# Designing an antibody Fv against a GntR family transcriptional regulator

The target is a GntR family transcriptional regulator from Pseudomonadota: MRVRVLDAQPVLAEHIWLPLTRFRALLDINLDQEGQLLYPIYEKACGQVVAYAEETLTAESVDEVHAGLLQVPVDSPVMVIERLARDCAGTPLEWRCSRGAAELFRYHVDIR

The starting Fv, with each chain numbered sequentially: VH: QVQLQESGPGLVKPSETLSLTCTVSGGLDPRVQWSWIRQPPGKGLEWIGYIFLYEDPTYNPSLKSRVTISVDTAKNQFSLNLNSVTAADTAVYYCARESFRPAYRRPIKNFTIVWGQGTPVTVSS VL: DIVMTQSPLSLPVTPGEPASMSCRSSQSLLDFSGRNLLDWYLQKPGQSPQLLIYLASKRVSGVSDRFSGSGSGTNFTLKISRVEAEDVGVYYCMQSGDNHPTFGPGTKVDIK

All structures and binding changes here are computed predictions, not measurements.

(1) Suppose someone swaps in heavy-chain R105N. Is that an upgrade for predicted binding? Yes, an upgrade, and the variant becomes the running best. In CDR-H3, Arg105 rests against target Asp32, which the shorter, neutral asparagine hardly reaches. Heavy-chain Lys109 also loses its hydrogen bond to the backbone of target Leu27, so the contacts do not explain the gain.

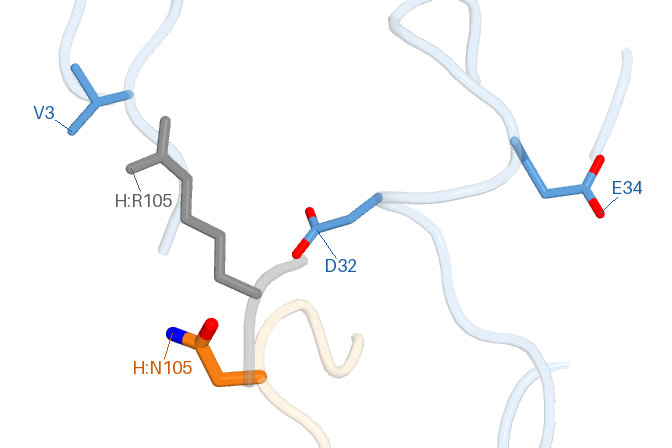
Heavy-chain R105N, with the old side chain in gray, the new one in orange, and target Val3, Asp32 and Glu34 in blue. Throughout, dashed lines are the polar contacts of just the one model drawn; the description keeps to bonds found in a majority of the models.

(2) Does heavy-chain F100L + Y104N favour or disfavour predicted binding? It disfavours it, and the running best stands. Leu100 keeps the phenylalanine's backbone hydrogen bond with target Leu18 and its hydrophobic contacts with target Leu18, Leu20, Phe23, Leu26 and Leu27. Tyr104 lies against target Met1, Arg2, Leu31 and Asp32, whereas Asn104 meets Arg2 and Gln33. Losing the tyrosine's broad surface may be the cost, but the two substitutions cannot be separated here.

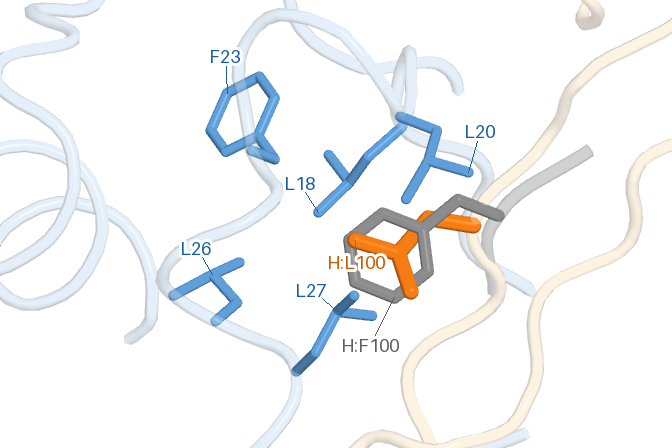
Heavy-chain F100L among target Leu18, Leu20, Phe23, Leu26 and Leu27.

(3) How does predicted affinity change with light-chain S33T? It falls, so serine stays. Both residues sit against target Ala45 from CDR-L1. Threonine keeps the hydroxyl and adds a methyl group close to the backbone, but the contacts show no cause for the decline.

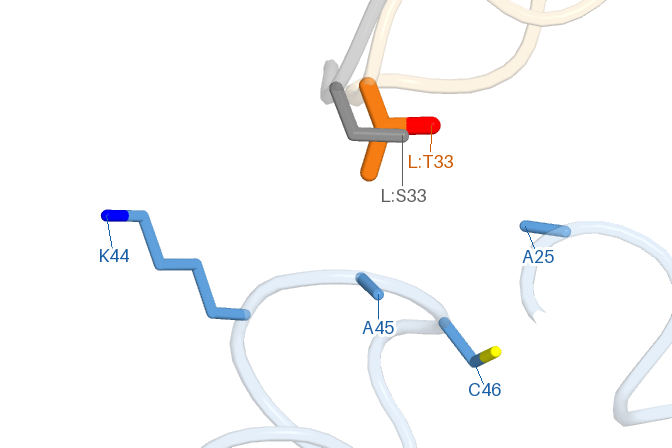
Light-chain S33T near target Ala25, Lys44, Ala45 and Cys46.

(4) Would light-chain R35K be an upgrade for predicted binding? Yes, and it joins the running best. This CDR-L1 lysine preserves the arginine's salt bridge with target Asp28 and its hydrogen bond to the backbone of target Ala25. It gives up contact with target Ile29, while heavy-chain Phe111 parts from target Leu20. Either positive side chain complements the aspartate, and why lysine does better is unclear.

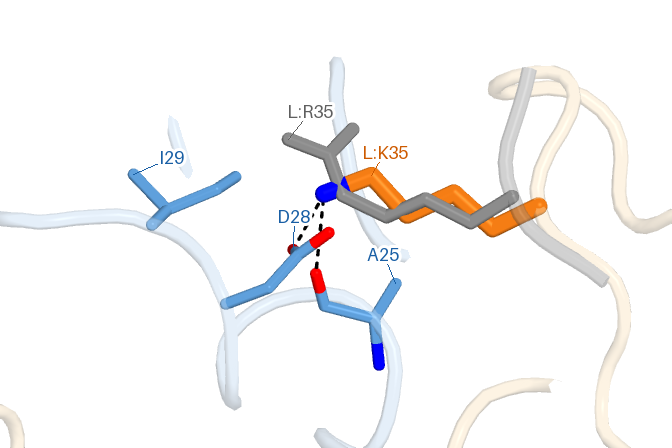
Light-chain R35K beside target Ala25, Asp28 and Ile29.

(5) Is heavy-chain R101Y expected to favour or disfavour binding? It is expected to disfavour it, and the running best is unchanged. Arg101 in CDR-H3 hydrogen-bonds to target His15 and leans on Trp17. Tyrosine does both and adds packing against target Met1, His15 and Ile16, while heavy-chain Phe111 regains target Leu20. The added contacts leave the poorer result unexplained.

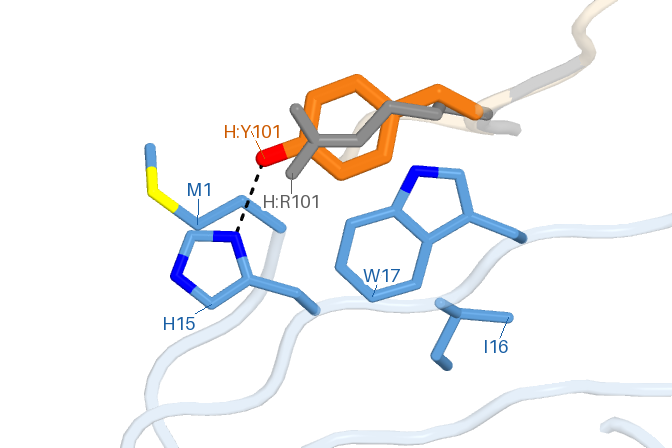
Heavy-chain R101Y with target Met1, His15, Ile16 and Trp17.

(6) What happens to predicted affinity with heavy-chain F100I + Y104L? It falls, and the pair is set aside. Ile100 holds the backbone bond with target Leu18 but no longer reaches Leu26. Leu104 forms a backbone bond with target Met1 and loses the tyrosine's contact with Leu31. Farther away, light-chain Ser33 lets go of target Ala45, and light-chain Lys35 loses its salt bridge with target Asp28. These losses may outweigh the new backbone bonding along CDR-H3.

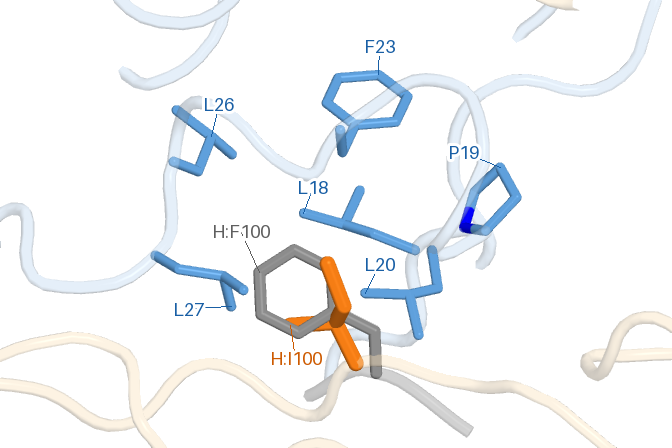
Heavy-chain F100I beside target Leu18, Leu20, Phe23, Leu26 and Leu27.

(7) Suppose heavy-chain Q33A + heavy-chain P107Y + light-chain L55S go in together. Is that a predicted upgrade? No, a large downgrade, and none is kept. In the running best, Gln33 of CDR-H1 hydrogen-bonds to target Thr21, Pro107 of CDR-H3 grazes target Asn30, and Leu55 of CDR-L2 rests on target Asp28. The variant cannot be placed reliably on the target, so its contacts are unknown. Alanine cannot supply the glutamine's side-chain hydrogen bond, though any of the three substitutions could be responsible.

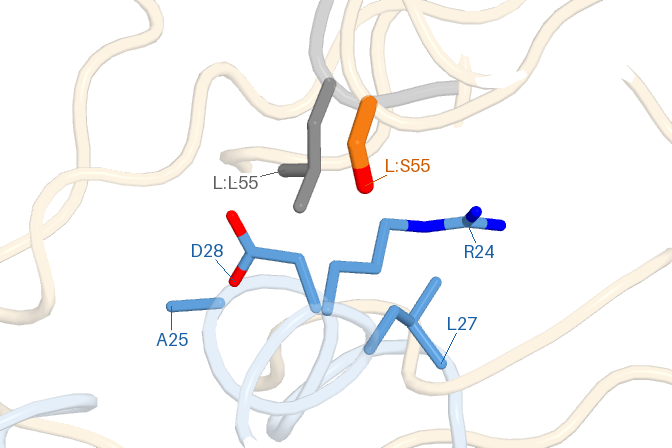
Light-chain L55S, with the variant laid onto the earlier design's pose, near target Arg24, Ala25, Leu27 and Asp28.

(8) Does heavy-chain P102I + heavy-chain Y104L + light-chain D31N favour or disfavour modelled binding? It favours it, and all three are carried forward. Pro102 touches target Ile16, Leu18 and Leu31 but has no backbone NH to donate. Ile102 has one, and forms a backbone hydrogen bond with Ile16. Position 104 leaves target Met1, Arg2 and Leu31 to pair its backbone with Glu14 and nestle against Ile16 and Leu38. In CDR-L1, Asn31 hydrogen-bonds to the backbone of target Ala45, which the aspartate only brushes. Longer backbone pairing between CDR-H3 and the target strand plausibly helps, but no single substitution can take the credit.

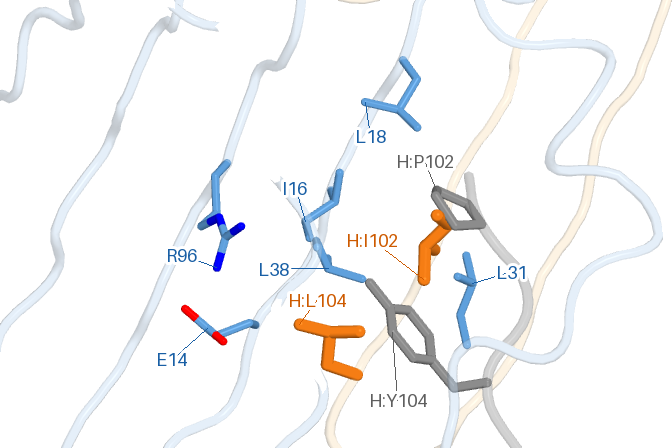
Heavy-chain P102I + Y104L, with the old binder laid onto the new pose, near target Glu14, Ile16, Leu18, Leu31 and Leu38.

(9) How does predicted affinity respond to heavy-chain S99T + L104Y? It holds about steady, and the running best stays. Position 99 of CDR-H3 remains peripheral, skimming target Trp17 as serine and Leu20 as threonine. Tyr104 loses the leucine's packing against target Glu14, Ile16 and Leu38 but keeps the backbone bond with Glu14, suggesting that this packing is dispensable here.

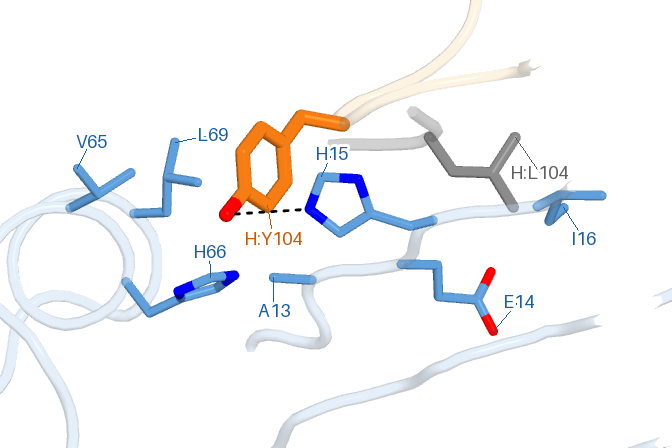
Heavy-chain L104Y near target Glu14, Ile16 and Leu69.

(10) If heavy-chain R101Y + P107K is swapped in, is that an upgrade for predicted binding? Yes, and both enter the running best. Tyr101 keeps the arginine's hydrogen bond to target His15 and its packing against His15 and Trp17. Lys107, like the proline, lies against target Asp32. The visible changes are nearby: heavy-chain Arg106 gains a salt bridge with target Glu14 and contact with Leu31, while heavy-chain Leu104 trades target Glu14 and Ile16 for Leu69. Since R101Y alone is a setback in variant 5, its effect may depend on the surrounding loop.

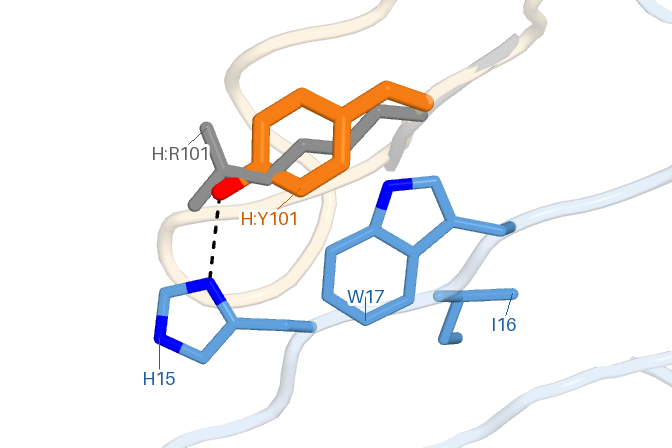
Heavy-chain R101Y alongside target His15, Ile16 and Trp17.

(11) Does heavy-chain S99E + F111N work for or against predicted binding? Against it, so neither is adopted. Ser99 scarcely meets the target, while Glu99 hydrogen-bonds to target Trp17 and packs against it. At 111 in CDR-H3, asparagine still touches target Leu20 and Leu27, but a polar amide probably suits those leucines less well than a phenyl ring. Salt bridges shift too: heavy-chain Arg106 loses target Glu14, and heavy-chain Glu98 gains target Arg24. Either substitution could account for the decline.

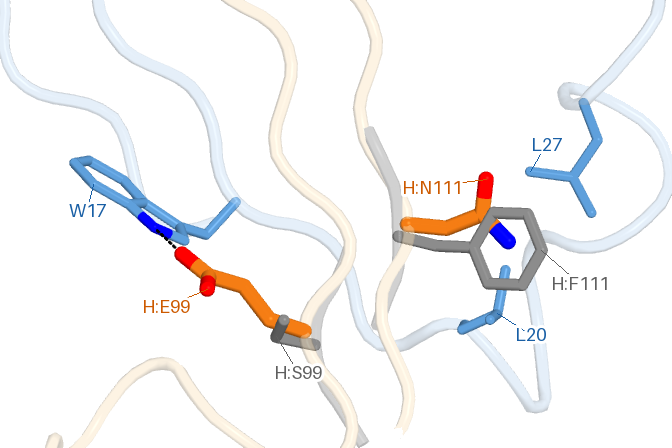
Heavy-chain S99E + F111N with target Trp17, Leu20 and Leu27.

(12) What does light-chain L55W do to predicted affinity? It falls sharply, and leucine stays. Leu55 fits against target Arg24 and Asp28. Tryptophan also reaches target Ala25 and Leu27 and hydrogen-bonds to the backbone of Arg24, while light-chain Lys35 loses its packing against Ala25. Despite its extra contacts, the bulky ring may crowd a helix face where the light chain already forms salt bridges.

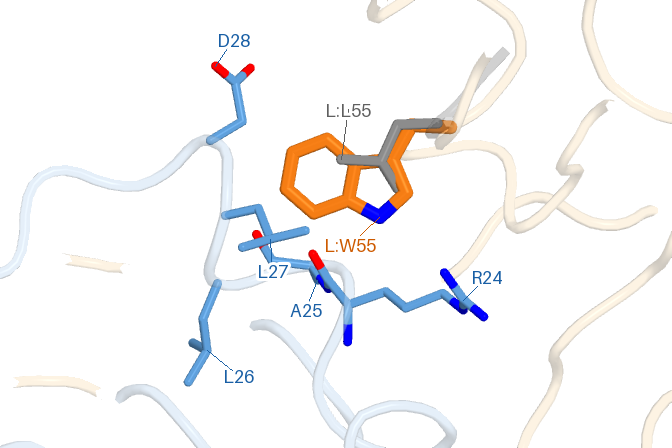
Light-chain L55W against target residues Arg24 through Asp28.

(13) Suppose someone makes the reversion heavy-chain K107P. Is that a predicted upgrade? No, more of a wash, so Lys107 remains. Both residues contact target Asp32. With proline, heavy-chain Leu104 returns from target Leu69 to Glu14 and Ile16, and heavy-chain Arg106 loses its salt bridge with Glu14. The two arrangements appear about equally good, which points to Tyr101 as the likelier source of the gain in variant 10.

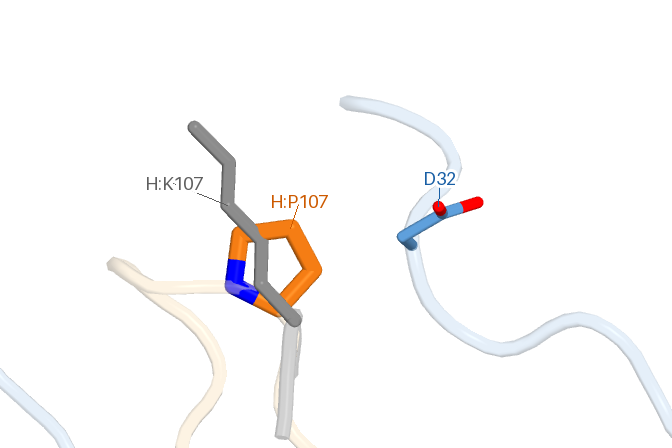
Heavy-chain K107P next to target Asp32.

(14) Does heavy-chain I102T + light-chain D39N favour or disfavour computed binding? It strongly disfavours it, and both are dropped. Thr102 retains the backbone bond with target Ile16 but loses the isoleucine's packing there. Asp39 of CDR-L1 forms a salt bridge with target Arg24, which neutral Asn39 hardly contacts. Heavy-chain Glu98 pairs with that arginine instead, apparently without making up the difference. The lost charge, the lost hydrophobic contact or both may be to blame.

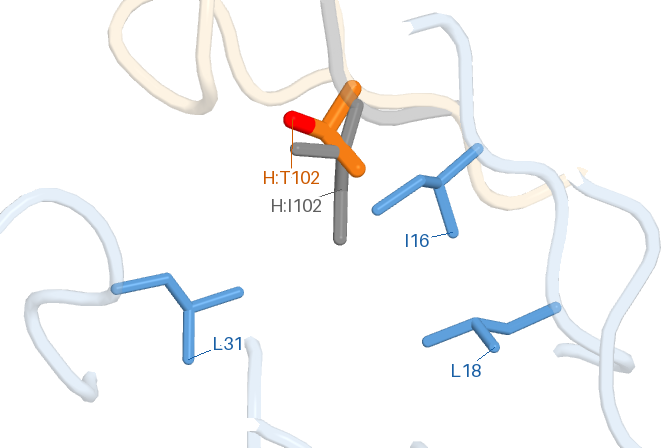
Heavy-chain I102T near target Ile16, Leu18 and Leu31.

(15) Where does predicted affinity go with heavy-chain F100R + light-chain S33R? It falls steeply, leaving the running best in place. Beforehand, Phe100 sits among the target's leucines and Phe23, and light-chain Ser33 hydrogen-bonds to the backbone of target Ala45. No trustworthy model of the new complex emerges. Burying a charge in the hydrophobic patch is a likely penalty, although the long arginine in CDR-L1 may also contribute.

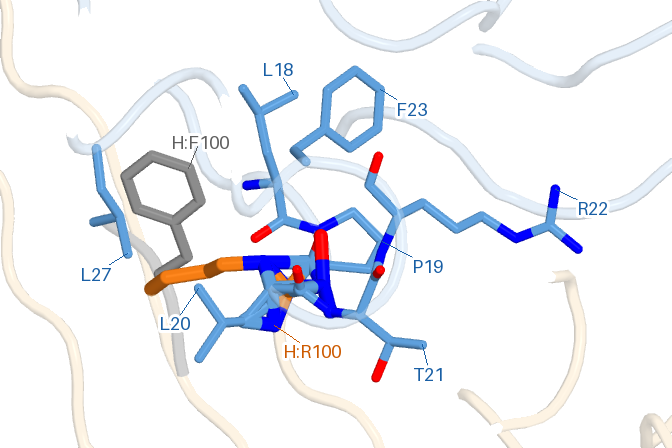
Heavy-chain F100R with target Leu18, Leu20, Arg22, Phe23 and Leu27.

(16) Would heavy-chain F100Y + light-chain L55Y + light-chain K58T be an upgrade for predicted binding? No, a severe downgrade, and none is retained. The variant's position on the target is too uncertain to read contacts from. Chemically, Tyr100 brings a hydroxyl to the hydrophobic patch, Tyr55 adds bulk where leucine meets target Arg24 and Asp28, and Thr58 in CDR-L2 removes the charge that pairs with target Asp28. Each could plausibly hurt.

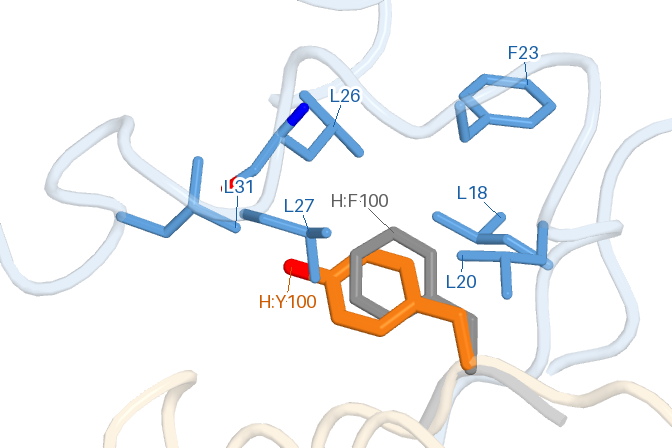
Heavy-chain F100Y among target Leu18, Leu20, Phe23, Leu26, Leu27 and Leu31.

(17) What change in predicted affinity follows from heavy-chain F100I alone? It holds roughly steady, and Phe100 is kept. Isoleucine preserves the backbone bond with target Leu18 and the packing against Leu18, Leu20, Phe23 and Leu27, missing only Leu26. An aromatic ring therefore seems optional. The loss in variant 6 may owe more to the accompanying substitution or to that earlier loop.

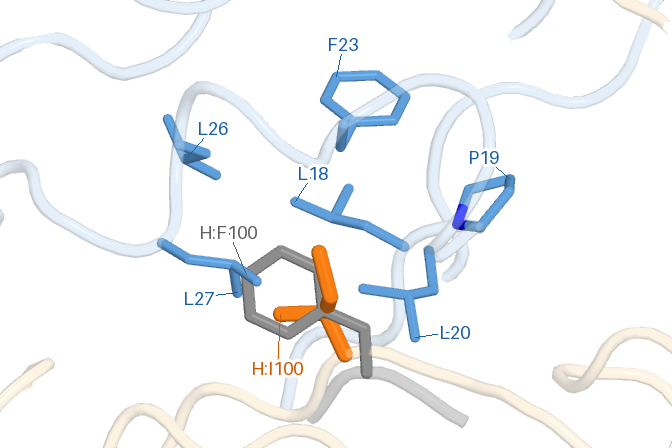
Heavy-chain F100I facing target Leu18, Leu20, Phe23, Leu26 and Leu27.

The best design overall is variant 10, which is predicted to bind far better than the start. It carries heavy-chain R101Y + P102I + Y104L + R105N + P107K and light-chain D31N + R35K.

Its sequence is: VH: QVQLQESGPGLVKPSETLSLTCTVSGGLDPRVQWSWIRQPPGKGLEWIGYIFLYEDPTYNPSLKSRVTISVDTAKNQFSLNLNSVTAADTAVYYCARESFYIALNRKIKNFTIVWGQGTPVTVSS VL: DIVMTQSPLSLPVTPGEPASMSCRSSQSLLNFSGKNLLDWYLQKPGQSPQLLIYLASKRVSGVSDRFSGSGSGTNFTLKISRVEAEDVGVYYCMQSGDNHPTFGPGTKVDIK

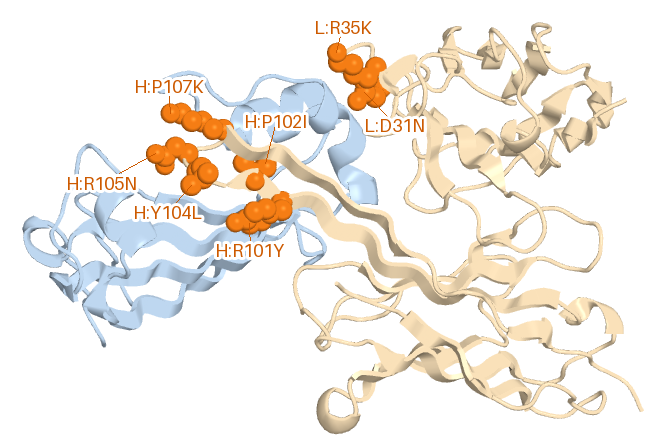
The whole final complex, with the target in pale blue, the binder in pale orange and the side chains that differ from the start as orange spheres.

What does this target want from a binder? The predictions favour a CDR-H3 that pairs its backbone with the target strand at Ile16 and Leu18 and covers the hydrophobic patch beside it. That suggests phenylalanine or isoleucine at heavy-chain 100, a nonpolar residue with a free backbone NH at 102, and probably a hydrophobic side chain at 111. Heavy-chain Tyr101 suits target His15 and Trp17, though apparently only in the later loop, while heavy-chain 104 and 107 tolerate some variety. Heavy-chain Gln33 bonds to target Thr21. Heavy-chain Arg31 and Phe52 against target Trp95, and heavy-chain Glu55 paired with target Arg86, extend the interface but are never varied.

On the light chain, the predictions favour complementary charges along the target helix, with Asp39 facing target Arg24, Lys35 and Lys58 facing target Asp28, and a modest leucine at 55. Small hydrogen-bond donors, light-chain Asn31 and Ser33, meet the backbone of target Ala45.

The clearest thing to avoid is tryptophan at light-chain 55, and even threonine at light-chain 33 is disfavoured. Variants with several substitutions also warn, less directly, against a charged or polar group at heavy-chain 100 and against removing the light-chain salt bridges. Extra contacts alone are a poor guide to predicted affinity.